The target is an anti-sigma-factor antagonist from Alphaproteobacteria.

Target sequence: MKYRFDERGDTLYVNVSDVLTFEDHEVFNPVIQEIEDGPAANVVVDLQELKTVDSAGIGLLLLANDRAKKKGKSFKISNLQGHVAVVAELFKFDQLVDVIN

Starting antibody Fv, with heavy (HC) and light (LC) chains each numbered sequentially: VH: QVQLVQSGAEVKKPGASVKVSCKASGYTFTDRAIHWVRQAPGQGLEWMGYIIPKRGTTKYAQNFQDRVTMTRDTSISTAYMELSRLRSDDTAVYYCARNGRYDYEEGFGYWGQGTTVTVSS VL: DIVMSQSPSSLSASVGDRVTITCKSSQSISEYPYAPPLLAWYQQKPGKSPKLLIYWNSIRASGVPDRFSGSGSGTDFTLTISSLQPEDFATYYCQQTMPPYTFGQGTKLEIK

Structure prediction before any mutation:
């Protein structure tokens, strides 16, 4: 898994790319920390460059959502598509997280 | 086609070590974890651990933690499982396995043919 | 660790019968409300490697016939074979698909 931050105004954009699976738990920790403790009031995690995800990867995205909400921040997922959308549908992800296109 | 081809049967004395190989083909070896599972005669399946070939990261089942070492050689797309300080109850068929076609198919969809290891005095 | 207990340990049935095999986990294996349980089912014939039938409790693996289905929630799960065929003689295993990837002890299905 690879990531890039881009902060624009009061919004943190997190671009997640490659794959997000059970092996990415430690690599994802800096993303969780910036979402939780960073200065932005709004978070958008962009999945356009993410090729695939497993159940643990969905769990990491749900953890990021929970940590943002606990700090009173908005949290949205953008560009849910391809195989990631297939897995998200099986996990009923859209009932748990705000998804935008 | 995805294939996992294992090394041949082994006969060992108690106290020895065994190293089983699992050669992968039909996919990019570094994209998927390789799991090791054993089955003693007439018994069920027992998970031993996995290796993530991209970085060599491993996770071992607790009861094997001090005796098992999993490694890989990415240049020949091969994973290895080494079990040390063998005892007679380590007699089993040892399998390597991988998840299904897609990353989200989390059961073990592809299995090696198995390697019989016999530990006897 | 999570213990996976199967029942029965063996059973006999005739071609065409509906067969159910149960698997009970010592604790929940669902990560979230509405998420599928992290559970797989396998078929193993003598002298062969196991074959994946079901993952995420209810999703059939590629090439698995429609007569195989998985269901359940919480700690109680079932594999159903809706119309038993001669080739279904095997031992069946459940497995949780998160560390430590624990298998059930197996259920031997014999054809009368």
């Amino acid at each position: 898994m690879k990531y890039r931050f881009d902060e624009r105004g009061d919004t943190l954009y997190v671009n997640v790319s490659d794959v997000l699976t059970f092996e990415d738990h430690e690599v994802f920790n800096p993303v969780i920390q910036e979402i939780e403790d960073g200065p932005a009031a709004n978070v958008v995690v962009d999945l356009q460059e993410l090729k695939t995800v497993d159940s643990a990867g969905i769990g990491l995205l749900l953890l990021a959502n929970d940590r943002a909400k606990k700090k009173g921040k908005s949290f949205k997922i953008s560009n849910l598509q391809g195989h990631v959308a297939v897995v998200a549908e099986l996990f009923k992800f859209d009932q748990l997280v705000d998804v935008i296109n | 086609q995805v294939q996992l081809v294992q090394s041949g049967a082994e006969v060992k004395k108690p106290g020895a070590s065994v190293k089983v190989s699992c050669k992968a083909s039909g996919y990019t070896f570094t994209d998927r974890a390789i799991h090791w599972v054993r089955q003693a005669p007439g018994q069920g399946l027992e998970w031993m651990g996995y290796i993530i070939p991209k970085r060599g990261t491993t996770k071992y089942a607790q009861n094997f933690q001090d005796r098992v070492t999993m490694t890989r050689d990415t240049s020949i797309s091969t994973a290895y499982m080494e079990l040390s300080r063998l005892r007679s109850d380590d007699t089993a068929v040892y399998y390597c396995a991988r998840n299904g076609r897609y990353d989200y198919e989390e059961g073990f969809g592809y299995w090696g043919q198995g390697t019989t290891v016999t530990v006897s005095s | 660790d999570i213990v996976m207990s199967q029942s029965p340990s063996s059973l006999s049935a005739s071609v065409g019968d509906r067969v159910t095999i149960t698997c009970k986990s010592s604790q929940s294996i669902s990560e979230y409300p509405y998420a599928p349980p992290l559970l797989a089912w396998y078929q193993q014939k003598p002298g062969k490697s196991p074959k994946l039938l079901i993952y995420w409790n209810s999703i059939r693996a590629s090439g698995v016939p429609d007569r195989f289905s998985g269901s359940g929630s919480g700690t109680d799960f079932t594999l159903t074979i809706s119309s038993l065929q001669p080739e279904d003689f095997a031992t069946y295993y459940c497995q949780q698909t998160m560390p430590p990837y624990t298998f059930g002890q197996g259920t031997k299905l014999e054809i009368k």

The structures and outcomes described here are all computed predictions, and none has been measured experimentally.

The first design substitutes LC P33I in CDR-L1, and it ranks worse than the starting Fv, which remains the baseline. The proline only grazes target L96, so there is little direct contact to lose. With isoleucine the complex cannot be placed with confidence, which leaves no new contacts to interpret. Proline restricts the backbone, and its value here may lie in shaping the loop.

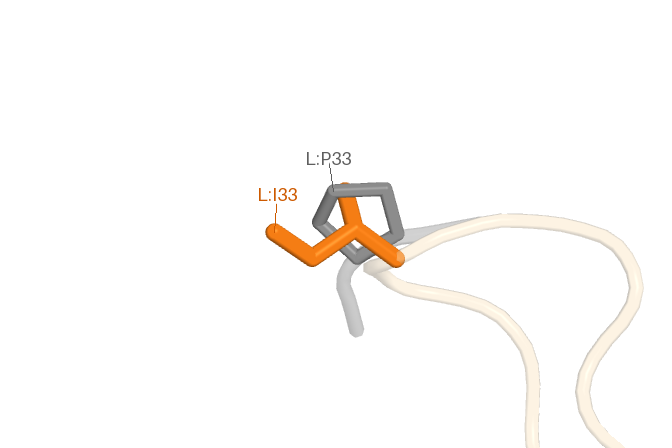
LC P33I, with the old side chain in gray and the new one in orange; target residues, blue in the close-ups, are too distant to be drawn here. Each close-up shows one of several predicted models, with close polar atoms joined by dashes; the description keeps to bonds found in a majority of the models.

One position along, LC Y34G is predicted to bind better and becomes the baseline. The tyrosine lies against target K92, whereas the glycine makes no consistent contact with the target, and HC I52 also loses its packing against target F22. The contacts therefore do not explain the gain. One possibility is that removing a bulky ring and freeing the backbone lets CDR-L1 settle more comfortably.

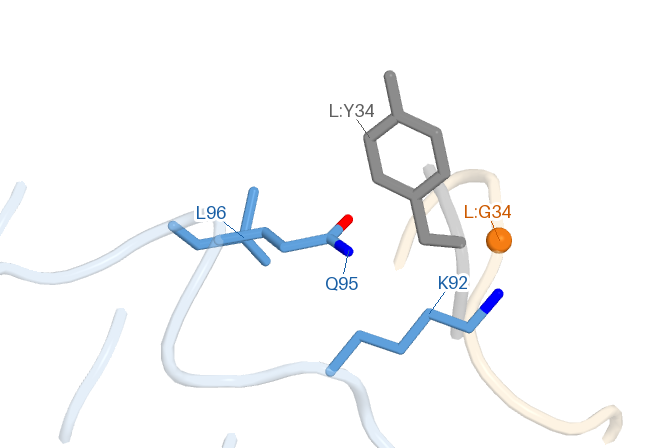
LC Y34G, shown with target K92, Q95 and L96.

With LC Y32R, computed binding goes down sharply, and the substitution is dropped. In the baseline this CDR-L1 tyrosine nestles against target L62, F91 and L96 and hydrogen bonds to the backbone of F91. The arginine design yields no reliable structure of the complex, but a flexible, charged side chain is plausibly a poor replacement for an aromatic ring on such a hydrophobic patch.

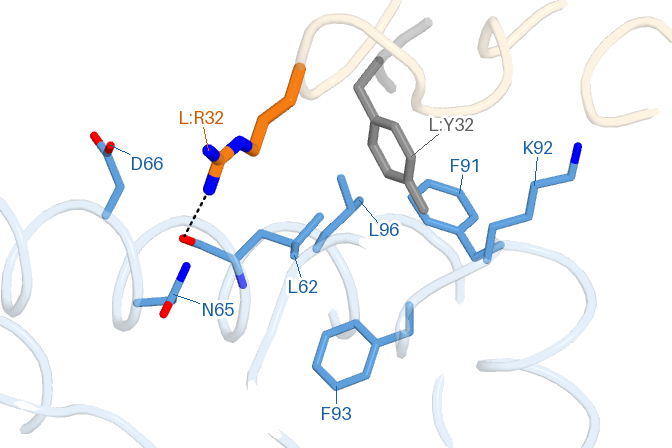
LC Y32R, with surrounding target residues including L62, F91 and L96.

In CDR-H3, HC D103P is expected to enhance affinity, and it joins LC Y34G in the baseline. The aspartate contacts target T21 and T52, and the proline keeps only T52, so the benefit does not appear to come from added packing. Proline may hold the loop in a suitable conformation. It also removes a negative charge from a loop that approaches target D54, which could contribute.

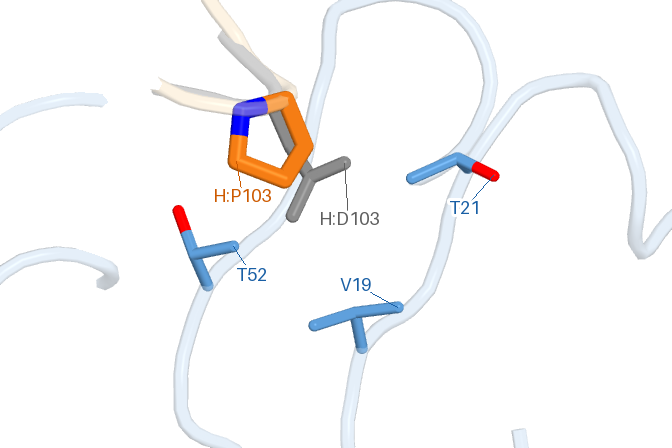
HC D103P beside target V19, T21 and T52.

HC A33K, in CDR-H1, ranks far worse than this baseline. The alanine makes a backbone hydrogen bond to target E23, while the lysine lacks that bond and only brushes target F22. Packing is also lost between HC Y50 and target F22, HC E106 and target D54, and LC L38 and target S55, although LC I59 picks up target L90. Such scattered changes suggest that a long side chain does not fit here and disturbs how the whole Fv sits.

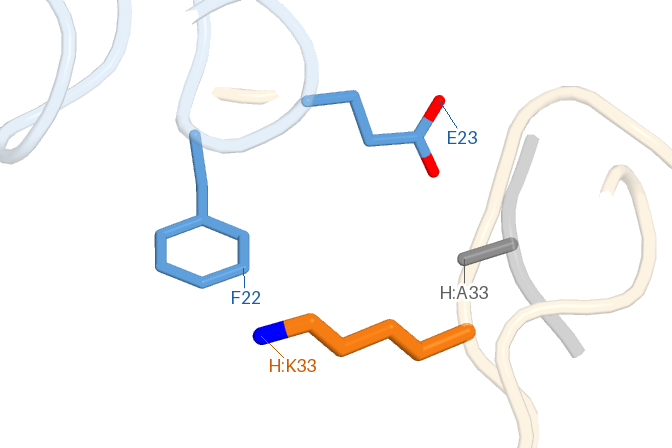
HC A33K next to target F22 and E23.

The design carrying HC E106D in CDR-H3 is predicted to bind much worse, so the glutamate stays. It rests against target D54, despite their like charges, and hydrogen bonds to both the side chain and the backbone of target S55. Aspartate keeps the side-chain bond and the nearby like charge but gives up the backbone bond and the packing, and LC P36 loses target L90. Being one methylene shorter, it seems to pay the electrostatic cost without reaching far enough to recover it.

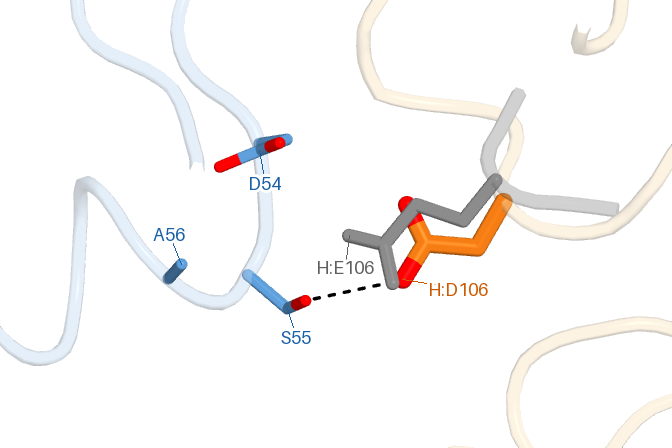
HC E106D with target D54, S55 and A56.

Back at HC 103, P103L is expected to reduce affinity and is not kept. Leucine retains the proline's contact with target T52 and adds T21, but the backbone hydrogen bond from HC A33 to target E23 disappears. Aspartate also touches both threonines and also ranks below proline, so loop geometry probably matters more here than reaching T21 or simply being uncharged.

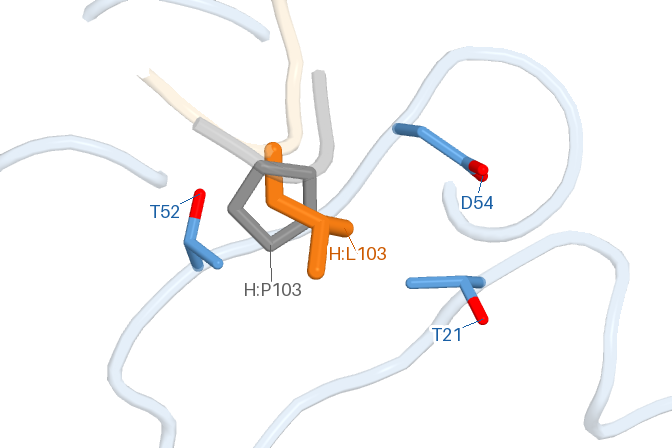
HC P103L among target T21, T52 and D54.

Computed binding goes down with LC P36V in CDR-L1, leaving the baseline as it is. Like the proline, valine sits against target L90 and F91, and it adds a backbone-to-backbone hydrogen bond with L90. The binder also shifts on the target. Replacing proline frees an amide to donate such a bond, but the lost rigidity or the altered placement may cost more than the bond returns.

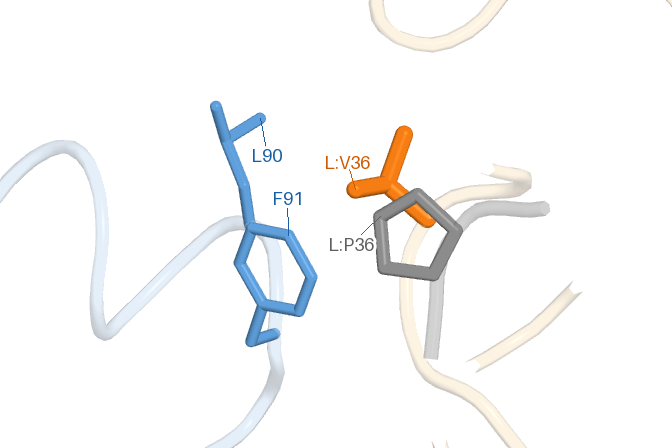
LC P36V against target L90 and F91.

HC Y104H, in CDR-H3, ranks better and is carried forward with LC Y34G and HC D103P. The tyrosine contacts target D54 and V87; the histidine keeps D54 and trades V87 for H83. Elsewhere, HC P103 now reaches target V19 and LC I59 meets target L90. The smaller ring may allow the neighboring loops to seat more closely, and a polar imidazole is a reasonable partner for an aspartate and another histidine.

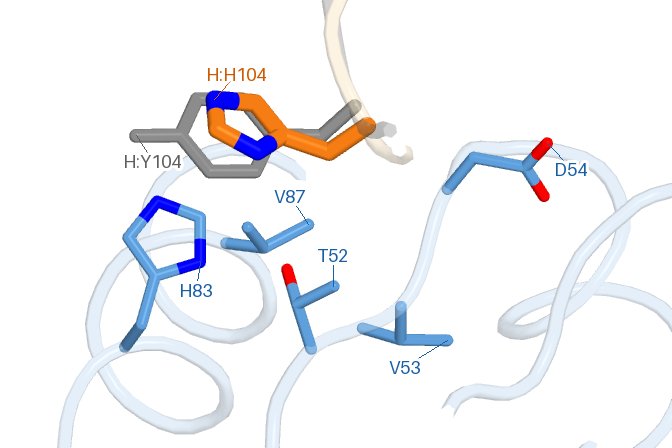
HC Y104H, with target residues including D54, H83 and V87.

LC E31L, in CDR-L1, leaves computed binding about the same, and the baseline keeps its glutamate. Both side chains lie against target S55, and the leucine also reaches target F91. That extra hydrophobic contact brings no clear benefit, which suggests that the position has some tolerance and that its charge is not essential.

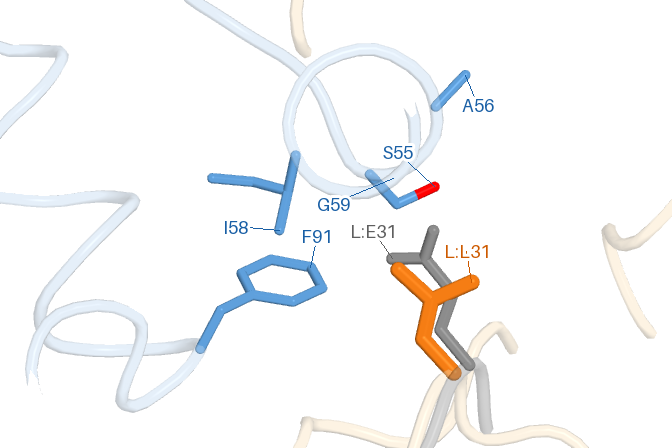
LC E31L, with nearby target residues including S55 and F91.

LC G34Y, which restores the starting residue, ranks far worse and is discarded. The glycine is only marginally in touch with target L90 and K92, while the tyrosine leans on target L96. New contacts appear from HC H104, HC E106 and LC Y32 to target V87, S55 and G59, respectively. However, LC Y32 loses its hydrogen bond to the target F91 backbone, HC P103 leaves target V19, and LC E31 leaves target S55. A ring at LC 34 may push Y32 out of its preferred position, consistent with glycine being favored in both backgrounds.

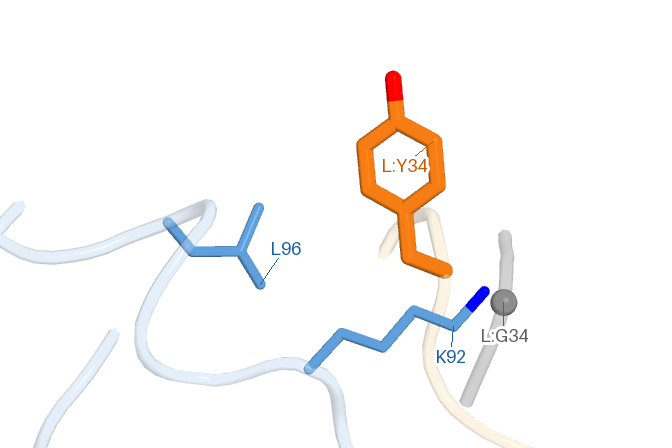
LC G34Y near target K92 and L96.

The LC P36I design is predicted to bind worse than the baseline. Isoleucine behaves much like valine, preserving the packing against target L90 and F91 and adding the main-chain hydrogen bond to L90, while LC I59 loses its contact with that leucine. Two beta-branched residues now form this bond and still fall short, which points to the conformation imposed by proline as the useful feature.

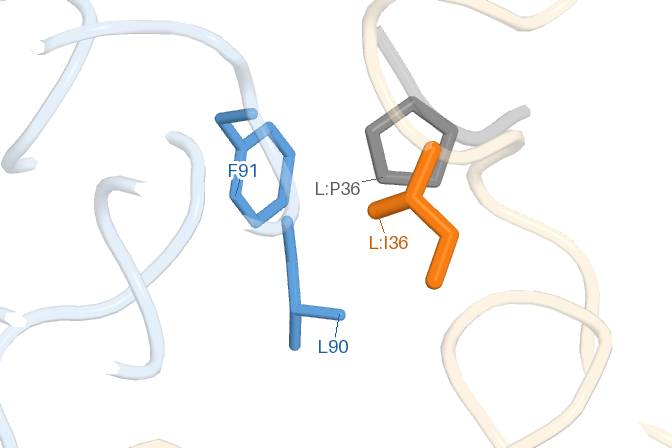
LC P36I alongside target L90 and F91.

Substituting HC A33R is expected to reduce affinity greatly, and alanine is retained. Arginine still contacts target F22, as alanine does in this baseline, but the backbone hydrogen bond to target E23 is gone. HC Y50, P103 and H104 lose target F22, V19 and D54, respectively. Contacts gained with target H83, V87 and S55 evidently do not compensate. Lysine likewise breaks the E23 bond and separates HC Y50 from F22, so the site appears too tight for a long, positively charged residue.

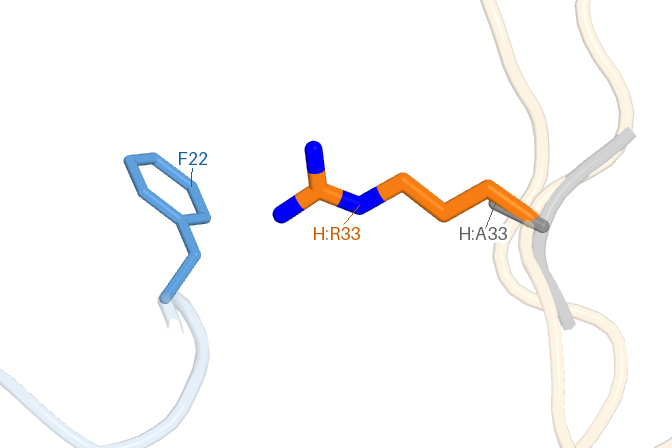
HC A33R at target F22, with the old binder superimposed on the new pose.

With HC P103M, computed binding falls steeply, so proline stays. Methionine touches target T21 and T52 in place of V19 and T52. Its neighbor HC H104 leaves target D54, gaining a hydrogen bond to target H83 and packing against V87, while HC A33 loses target F22 and LC L38 loses target F91. Aspartate, leucine and methionine differ in chemistry yet all rank below proline, strengthening the inference that its compact ring organizes CDR-H3.

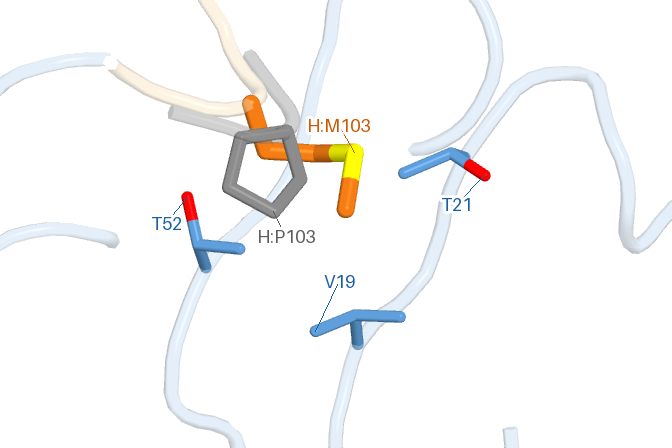
HC P103M with target V19, T21 and T52.

In CDR-H2, HC R55N ranks about level with the baseline and is not adopted. The arginine only skims target E26 and V27, and the asparagine has no persistent contact at all. Although an arginine near a glutamate might suggest a salt bridge, this peripheral pairing seems to contribute little.

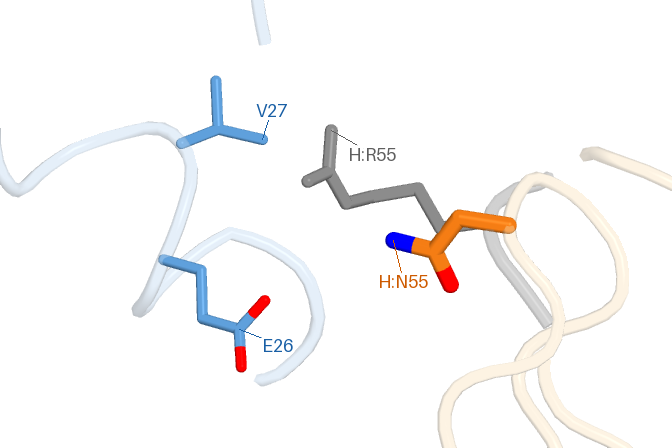
HC R55N near target E26 and V27.

LC Y32I is predicted to bind far worse, and the baseline stands. Of the tyrosine's contacts with target L62, F91 and L96, isoleucine keeps only L62, and the hydrogen bond to the F91 backbone is lost. HC P103, LC E31 and LC I59 also come away from target V19, S55 and L90, respectively. Taken with the arginine result, this suggests that neither length nor hydrophobicity is enough, and that the site suits a broad ring with a polar tip.

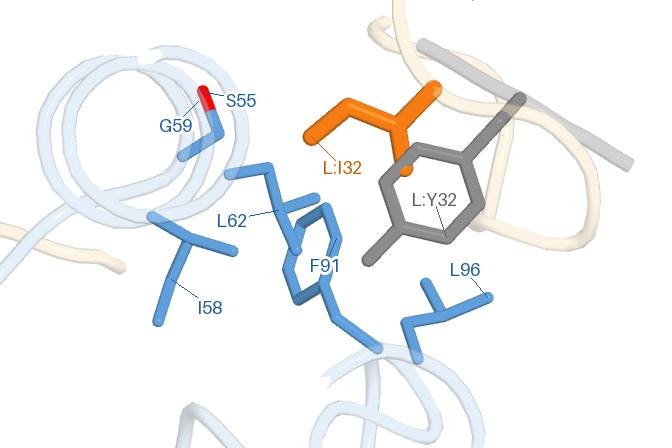
LC Y32I, with target residues including L62, F91 and L96.

The best design overall carries LC Y34G, HC D103P and HC Y104H. It ranks far better than the starting Fv, and its interface is predicted with confidence.

Final sequence: VH: QVQLVQSGAEVKKPGASVKVSCKASGYTFTDRAIHWVRQAPGQGLEWMGYIIPKRGTTKYAQNFQDRVTMTRDTSISTAYMELSRLRSDDTAVYYCARNGRYPHEEGFGYWGQGTTVTVSS VL: DIVMSQSPSSLSASVGDRVTITCKSSQSISEYPGAPPLLAWYQQKPGKSPKLLIYWNSIRASGVPDRFSGSGSGTDFTLTISSLQPEDFATYYCQQTMPPYTFGQGTKLEIK

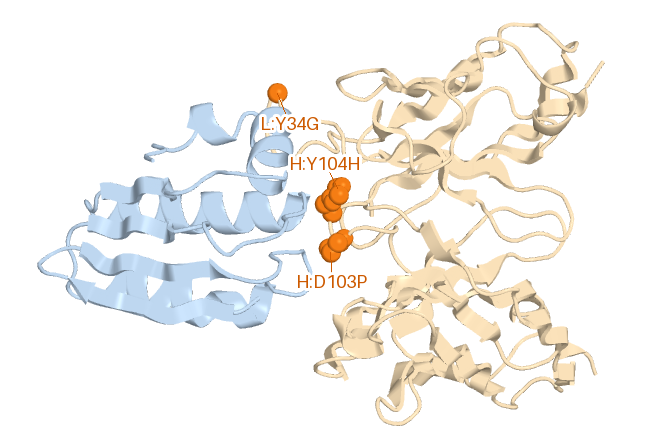
The whole final complex, with the target in pale blue, the binder in pale orange and the side chains that differ from the start as orange spheres.

Against this target, the predictions favor a light chain that covers the hydrophobic surface formed by target L62, V87, L90, F91 and L96. Tyrosine is strongly preferred at LC 32, where it combines aromatic packing with a hydrogen bond to the target backbone. Around it, CDR-L1 does best with prolines at LC 33 and 36 and glycine at LC 34. LC L38, W56 and I59 complete this face, though no substitution tests them.

On the heavy chain, the predictions favor a small residue at HC 33, where alanine shares target F22 with HC Y50 and bonds through its backbone to target E23. In CDR-H3 they favor proline at HC 103 against target V19 and T52, histidine at HC 104 beside target D54 and H83, and the full reach of glutamate at HC 106 for its hydrogen bonds to target S55. LC 31 and HC 55 each tolerate the one alternative tried.

The changes to avoid, on these predictions, are long basic side chains at HC 33, a shorter acid at HC 106, a bulky ring at LC 34, and replacement of LC Y32 or any of these loop prolines. An added contact is a poor guide on its own, since several lower-ranked designs gain one. Residues that appear to preserve loop shape and the placement of their neighbors fare best.